Fitting a nanobody to a helical face of a DUF86 protein

How does a binder hold on to a helical surface where leucines, valine and isoleucine lie among charged and hydroxyl-bearing side chains? The greasy groups call for close packing, while any polar group that gets covered needs a partner to replace the water it loses. That was the problem posed by this site on a DUF86 domain-containing protein from Methylocystaceae.

The target sequence was: MRRKTPLAPVGHMLESAVLALSYVEGMSKDDFVADRRTRQAVVMNLLIIGEMAGRLARDHNEFCAKYPDAPWLKMTSMRNRIAHGYFELDLDIVWDTVNYSLPELIAFLEPIHKELLRQDSRC

The starting binder, a nanobody of 125 residues, was: EVQLVESGGGLVEAGGSLRLSCVASGLELFLYNMAWFRQVPGQEREFVSHIRAAGGRTYYADSVKGRFTISRDNAKNAMYLQMNELKPDDTAVYYCAAVHVTVISSRGRQSDYFWGQGTQVTVSS

Backbone model:
Amino acid sequence: MRRKTPLAPVGHMLESAVLALSYVEGMSKDDFVADRRTRQAVVMNLLIIGEMAGRLARDHNEFCAKYPDAPWLKMTSMRNRIAHGYFELDLDIVWDTVNYSLPELIAFLEPIHKELLRQDSRC
Amino acid sequence: EVQLVESGGGLVEAGGSLRLSCVASGLELFLYNMAWFRQVPGQEREFVSHIRAAGGRTYYADSVKGRFTISRDNAKNAMYLQMNELKPDDTAVYYCAAVHVTVISSRGRQSDYFWGQGTQVTVSS
Repeated sequence: MRRKTPLAPVGHMLESAVLALSYVEGMSKDDFVADRRTRQAVVMNLLIIGEMAGRLARDHNEFCAKYPDAPWLKMTSMRNRIAHGYFELDLDIVWDTVNYSLPELIAFLEPIHKELLRQDSRC
Repeated sequence: EVQLVESGGGLVEAGGSLRLSCVASGLELFLYNMAWFRQVPGQEREFVSHIRAAGGRTYYADSVKGRFTISRDNAKNAMYLQMNELKPDDTAVYYCAAVHVTVISSRGRQSDYFWGQGTQVTVSS
């Protein structure tokens, strides 16, 4: 699969963030802790977000430099915590990421995605 | 400028079917939970159906469950309501509504929604 602009990875980050939010809607933290299937689905989407952020940094570093206020480090750190194979997944961090960090990420990326779509459609 | 434009309303005999469409501009619908509401003059707007931005989960008022089907096509920036087995009690103005996925449902108010202008559905007996 060929990725030539930041449009696709930004779009994938948004889609995965929306999915993770929808999976936990209506749950308490205790509900989330008790629901392995939902936890695994959420974690998969957080890993996708971190992978896309990594692709942006590698393939589109000039784009990332334009947005120094972006939560790239927070998302990379989240992925790294999740991907550690030695220890139990920190469910408090996952829960807080979905409920507090993902809305922030969506709000940040949404206008950027809209601008990237405008640029892509000008041809 | 954000716009939601409904279409597909009209006059239909009881037992008939209609398909409503809602097309959005100024919004990327995949970031929005979408809903249909309806209103009879002199009454408050009544919830009809809801579809999540992602994951395909849908919800229906008991009065329409089994007869109405909500769907969305994010590529066309559109939402639909298939209405089958229509009854005179379904007569109302039907409104398309959208709310951003970051609005928490426990705190989400109808004032947080973007609304269409409405389309009239009239079901004759």

Every structure here was computed, and every effect came from assessing a predicted interface, with nothing measured. Residues are numbered sequentially along each chain, without an antibody numbering scheme.

In the starting model, the binder's CDR1 loop placed Glu28, Phe30 and Leu31 against the target's Leu14, Glu15, Glu110 and His113. In CDR2, Arg52 formed a salt bridge with the target's Glu25, and Ala54 rested on its Leu19. In CDR3, His100, Val101 and Thr102 met the target's Glu110, Val18, Pro103 and Ile106. Each mutant carried one substitution in the binder and was compared with the reference, the best design up to that point.

We begin in CDR2 with G55L, which left the binder no more or less sticky toward the target in the prediction. Gly55 had only grazed the target's Leu19, whereas leucine packed against Ser22 and Tyr23. The binder's Ala54 also reached Val18, but its Arg52 stopped packing on Glu25. The gains and the loss may have cancelled, and the starting design remained the reference.

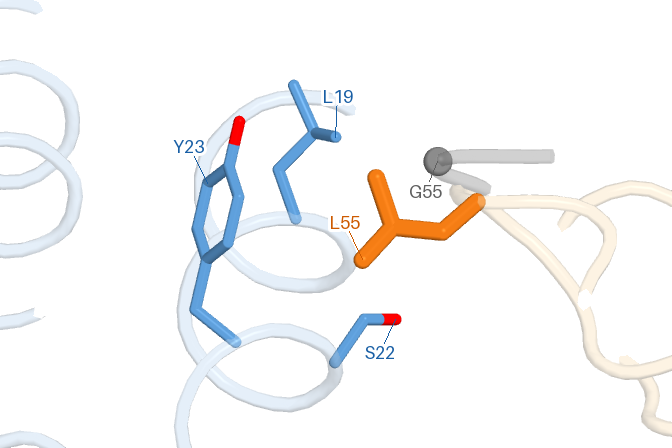
G55L beside the target's Leu19, Ser22 and Tyr23, with the old side chain in gray, the new one in orange and target residues in blue. In every panel, a dashed line is a polar contact in that particular model; the text follows the consensus of the predictions, so the two can differ.

In CDR3, H100R was predicted to make the nanobody bind far worse. His100 had hydrogen-bonded to the target's Glu110, and with arginine the model could not place the binder reliably. A positive charge facing a glutamate sounds attractive, but arginine is much longer than histidine and may have overshot its partner.

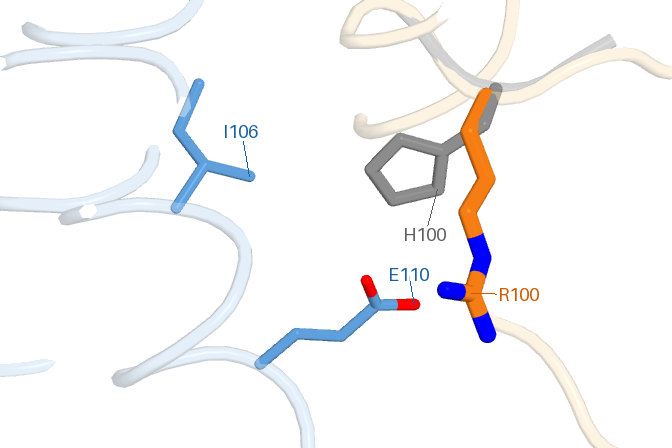
H100R with the target's Ile106 and Glu110.

Next came E28N, in CDR1, and predicted binding worsened. Glu28 had formed a hydrogen bond with the target's His113, while the mutant yielded no trustworthy arrangement. Asparagine is still polar, but it is a carbon shorter and uncharged, so either reach or charge could have been responsible.

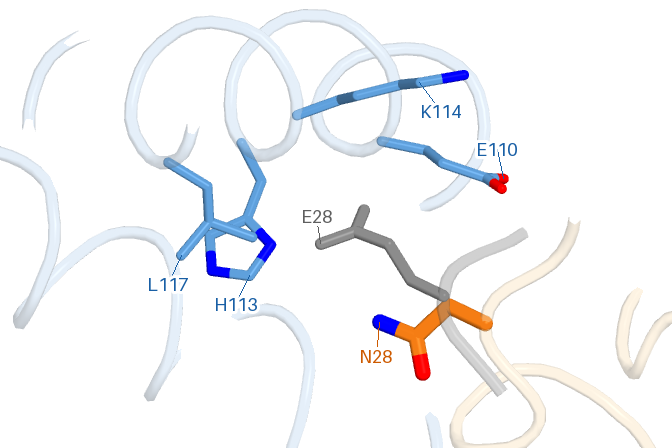
E28N near the target's Glu110, His113, Lys114 and Leu117.

At the same position, E28I was also computed to be unfavorable. Isoleucine's branched hydrocarbon side chain cannot reproduce the hydrogen bond to the target's His113. The binder's placement became uncertain, with no sign that hydrophobic packing could compensate.

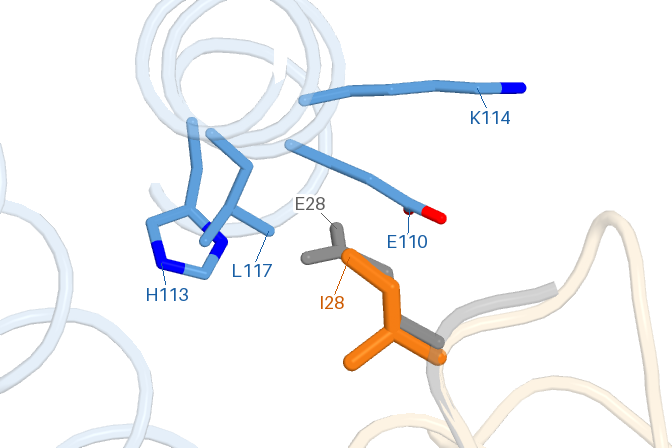
E28I and the target's Glu110, His113, Lys114 and Leu117.

The V101W mutant, back in CDR3, was predicted to bind much less tightly than the reference. Val101 had packed on the target's Val18, a simple meeting of small hydrophobic groups. With tryptophan, no convincing complex emerged, plausibly because the indole ring needed more room than the interface offered.

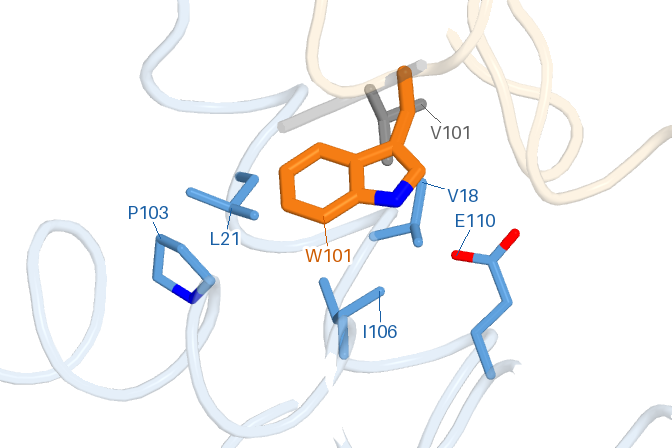
V101W among the target's Val18, Leu21, Pro103, Ile106 and Glu110.

Shrinking that residue with V101A made the modelled binder less sticky. Alanine lacks the branches that valine could lay against the target's Val18, and again the docking was unreliable. With both a larger and a smaller side chain faring worse, this looked like a spot that needed filling to about the size of valine.

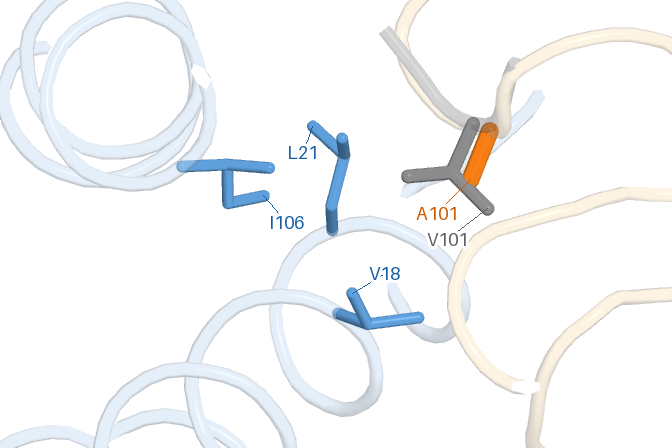
V101A with the target's Val18, Leu21 and Ile106.

Returning to CDR2, G55F was expected to make the nanobody bind worse. The glycine's light touch on the target's Leu19 gave way to a complex too uncertain to interpret. Since leucine had been tolerated here, the trouble may have been the broad, rigid shape of the aromatic ring.

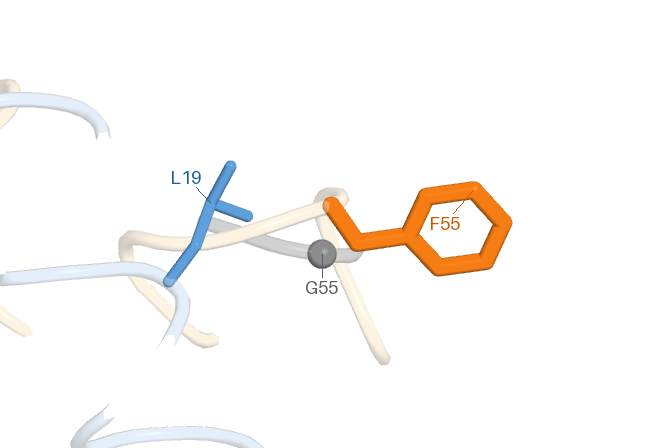
G55F next to the target's Leu19.

With E28S, computed binding declined. Serine can form hydrogen bonds, but its hydroxyl sits close to the backbone and probably could not span the distance that Glu28 had covered to the target's His113. The model settled on no dependable binding geometry.

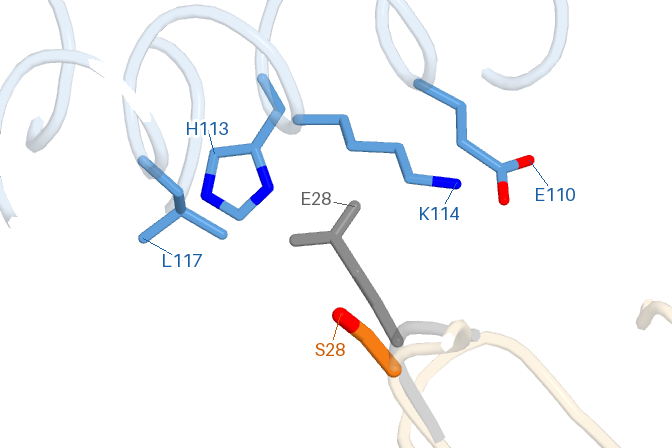
E28S alongside the target's Glu110, His113, Lys114 and Leu117.

E28Q had essentially no predicted effect. Glutamine lost the hydrogen bond to the target's His113 and only brushed His113, Lys114 and Leu117, so neither that bond nor the negative charge appeared indispensable. What glutamine shares with glutamate, and asparagine, isoleucine and serine all lack, is a long side chain with a polar tip. The reference kept Glu28.

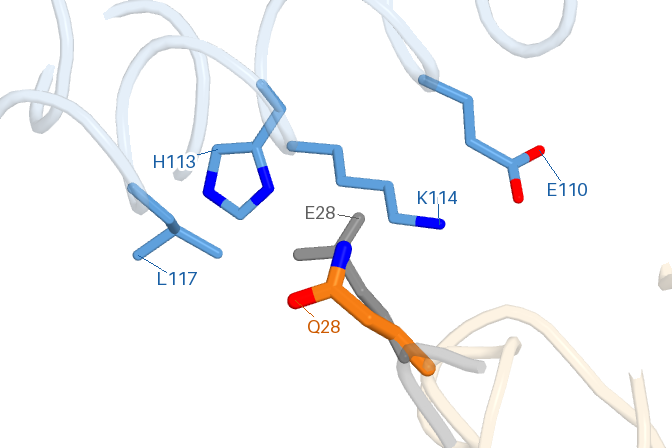
E28Q facing the target's Glu110, His113, Lys114 and Leu117.

The H100P mutant was modelled as binding less tightly than the reference. Proline cannot donate the hydrogen bond that His100 gave to the target's Glu110, and it also constrains the loop backbone. No reliable complex was found. Taken with the arginine result, this suggested a need for a donor of suitable size and shape.

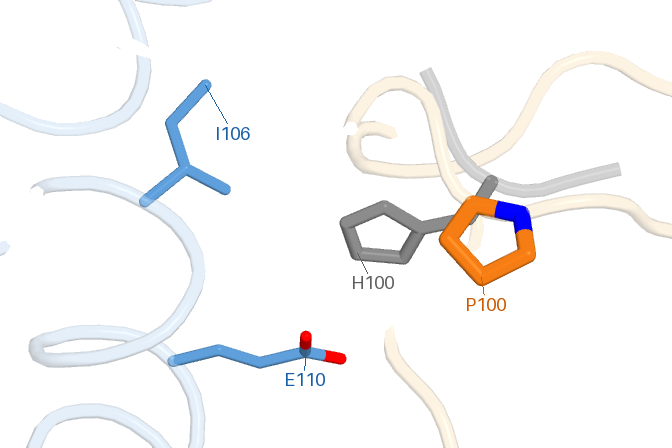
H100P near the target's Ile106 and Glu110.

In CDR2, A54G rendered the binder stickier in the prediction. Ala54 had packed on the target's Leu19, whereas Gly54 hydrogen-bonded to Ser22 through its backbone. Removing a methyl group may have let the loop approach more closely, or adopt a bend that alanine disfavors. This mutant became the reference.

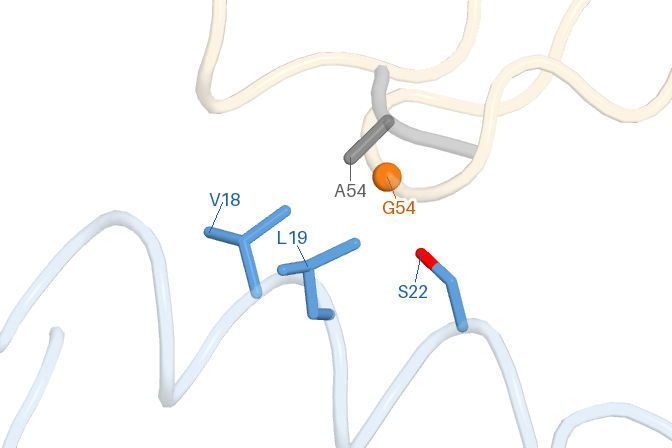
A54G with the target's Val18, Leu19 and Ser22.

On that new background, G55K was predicted to bind about the same. Gly55 had skimmed the target's Leu19 and Tyr23, while lysine packed on Ser22 and Tyr23 and made a backbone hydrogen bond to Ser22. In CDR1, Gly26 gained a backbone bond to the target's Lys114, and Glu28 packed on His113 and Leu117. However, the binder's Arg52 and Gly54 both lost their bonds to Ser22. The exchange apparently came out even, and lysine was not kept.

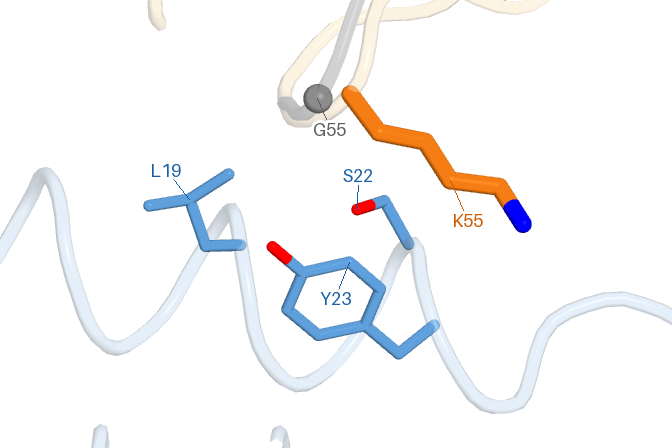
G55K beside the target's Leu19, Ser22 and Tyr23.

Then G55L was tried again, now next to Gly54, and predicted binding improved. Like lysine, leucine packed on the target's Ser22 and Tyr23 and bonded to Ser22 through its backbone. The binder's Arg52 and Gly54 again gave up their Ser22 bonds, and Arg52 lost its packing on Glu25. This time, though, the backbone of Ala53 bonded to Ser22, Arg57 bonded to that serine's backbone, and Glu28 packed on the target's Leu117.

The same substitution had been neutral next to Ala54, so its value depended on its neighbor. Glycine at 54 probably allowed the loop to seat the leucine while turning its backbone toward the serine. The reference now carried A54G and G55L.

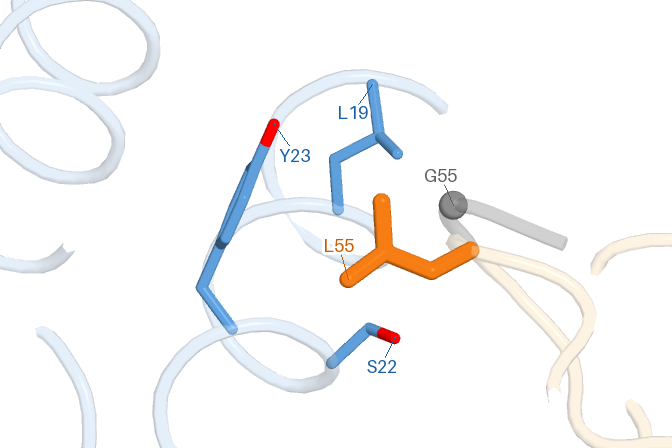
G55L on the Gly54 background, with the target's Leu19, Ser22 and Tyr23.

In CDR3, I104R was computed to be favorable. Ile104 had made no lasting contact with the target, whereas arginine hydrogen-bonded to both the side chain and the backbone of the target's Asn99. Its length and hydrogen-bond donors seemed well suited to a polar partner that isoleucine could not engage. I104R joined the reference.

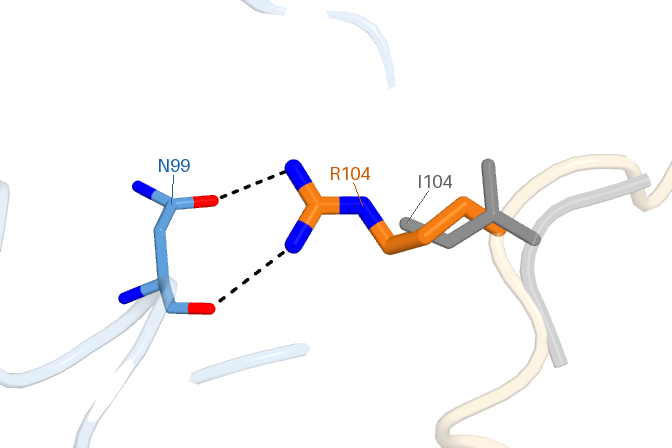
I104R and the target's Asn99.

Further along that loop, the G108Y mutant was expected to bind about as tightly as the reference. Neither the glycine nor the tyrosine touched the target consistently, so the added ring apparently had nothing to pack against. Gly108 stayed.

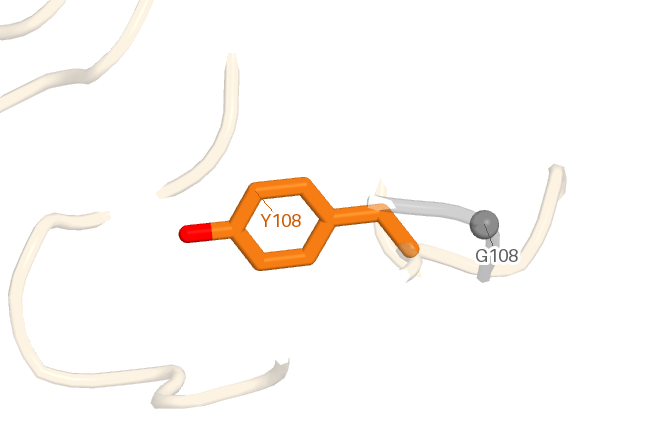
G108Y, with no target residue near enough to draw.

Back in CDR2, A53W left the binder far less sticky in the model. Tryptophan did pack on the target's Glu15, Val18 and Leu19, and the binder's Arg52 regained its packing on Glu25. But the backbone bond from position 53 to the target's Ser22 vanished, along with the bonds from Leu55 and Arg57 and the packing of Leu55 on that serine. The bulky ring seems to have levered the loop away from Ser22, at a cost the new packing could not repay.

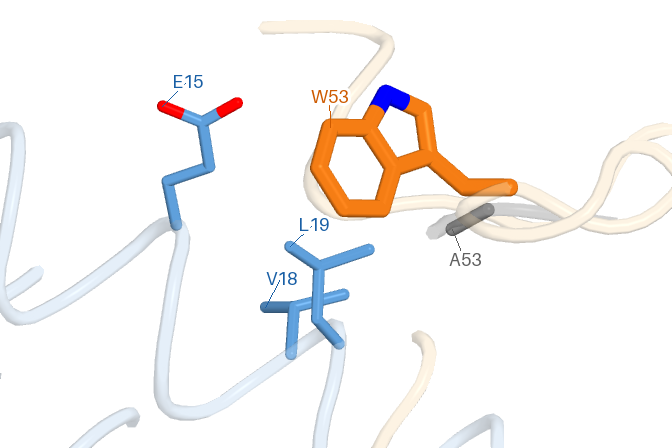
A53W against the target's Glu15, Val18 and Leu19.

The charge reversal R109D, in CDR3, made no appreciable difference to predicted binding. Neither arginine nor aspartate had a persistent partner on the target, which probably explains why the sign of the charge mattered so little. The reference was unchanged.

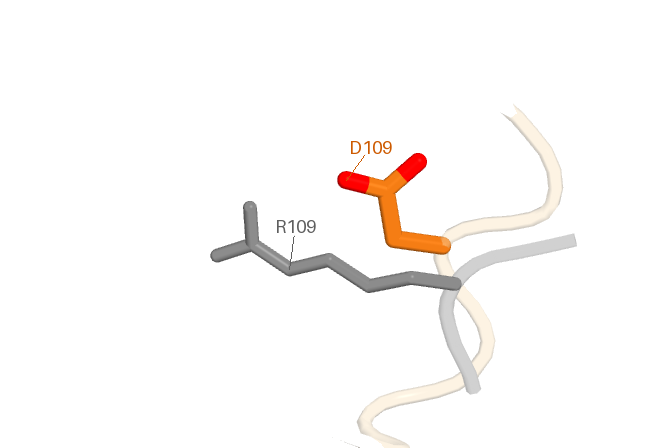
R109D, with no target residue within drawing range.

With R107S, computed binding held steady. Arg107 had no stable contact with the target, and serine acquired none. As at positions 108 and 109, the side chain appeared to lie outside the working interface, and the substitution was not adopted.

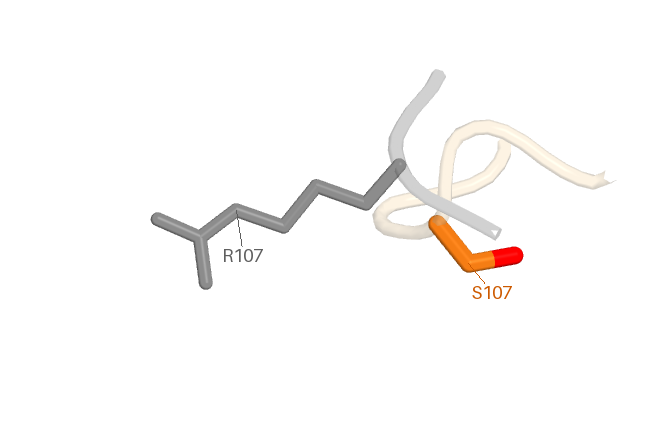
R107S, with no target residue close enough to show.

The best design overall therefore combined A54G, G55L and I104R. It was predicted to bind far better than the starting nanobody, with a confidently modelled interface, although whether it binds in the laboratory remains unknown.

Its sequence was: EVQLVESGGGLVEAGGSLRLSCVASGLELFLYNMAWFRQVPGQEREFVSHIRAGLGRTYYADSVKGRFTISRDNAKNAMYLQMNELKPDDTAVYYCAAVHVTVRSSRGRQSDYFWGQGTQVTVSS

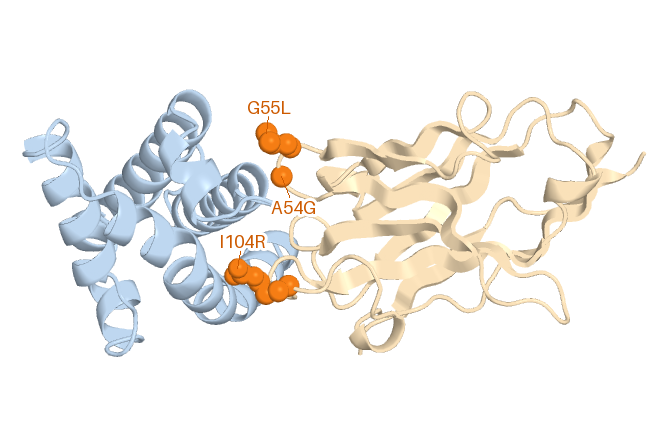
The whole final complex, with the target in pale blue, the binder in pale orange and side chains that differ from the start as orange spheres.

So what did this target want from a binder? In CDR2, the predictions favored a loop fitted closely around the target's Ser22: a small alanine at 53, glycine at 54, and leucine at 55 packing on Ser22 and Tyr23. The backbones of Ala53 and Leu55 bonded to that serine, Arg57 bonded to its backbone, and Arg52 kept its salt bridge with Glu25.

In CDR3, they favored histidine at 100 for the target's Glu110, a valine-sized hydrophobic group at 101 for Val18, and arginine at 104 for Asn99. In CDR1, position 28 did best with a long, polar side chain, glutamate or glutamine, near the target's His113. The binder's Phe30 and Leu31 packed around the target's Leu14, its Thr102 lay on Pro103 and Ile106, and its Gly26 backbone bonded to Lys114, though none of these positions was varied.

The predictions argued against tryptophan at 53 or 101, phenylalanine at 55 (tested only beside Ala54), alanine at 101, arginine or proline at 100, and shorter or greasy side chains at 28. The substitutions at 107 to 109 offered nothing. Throughout, the models favored side chains of the right reach and size that left the loops free to make their hydrogen bonds.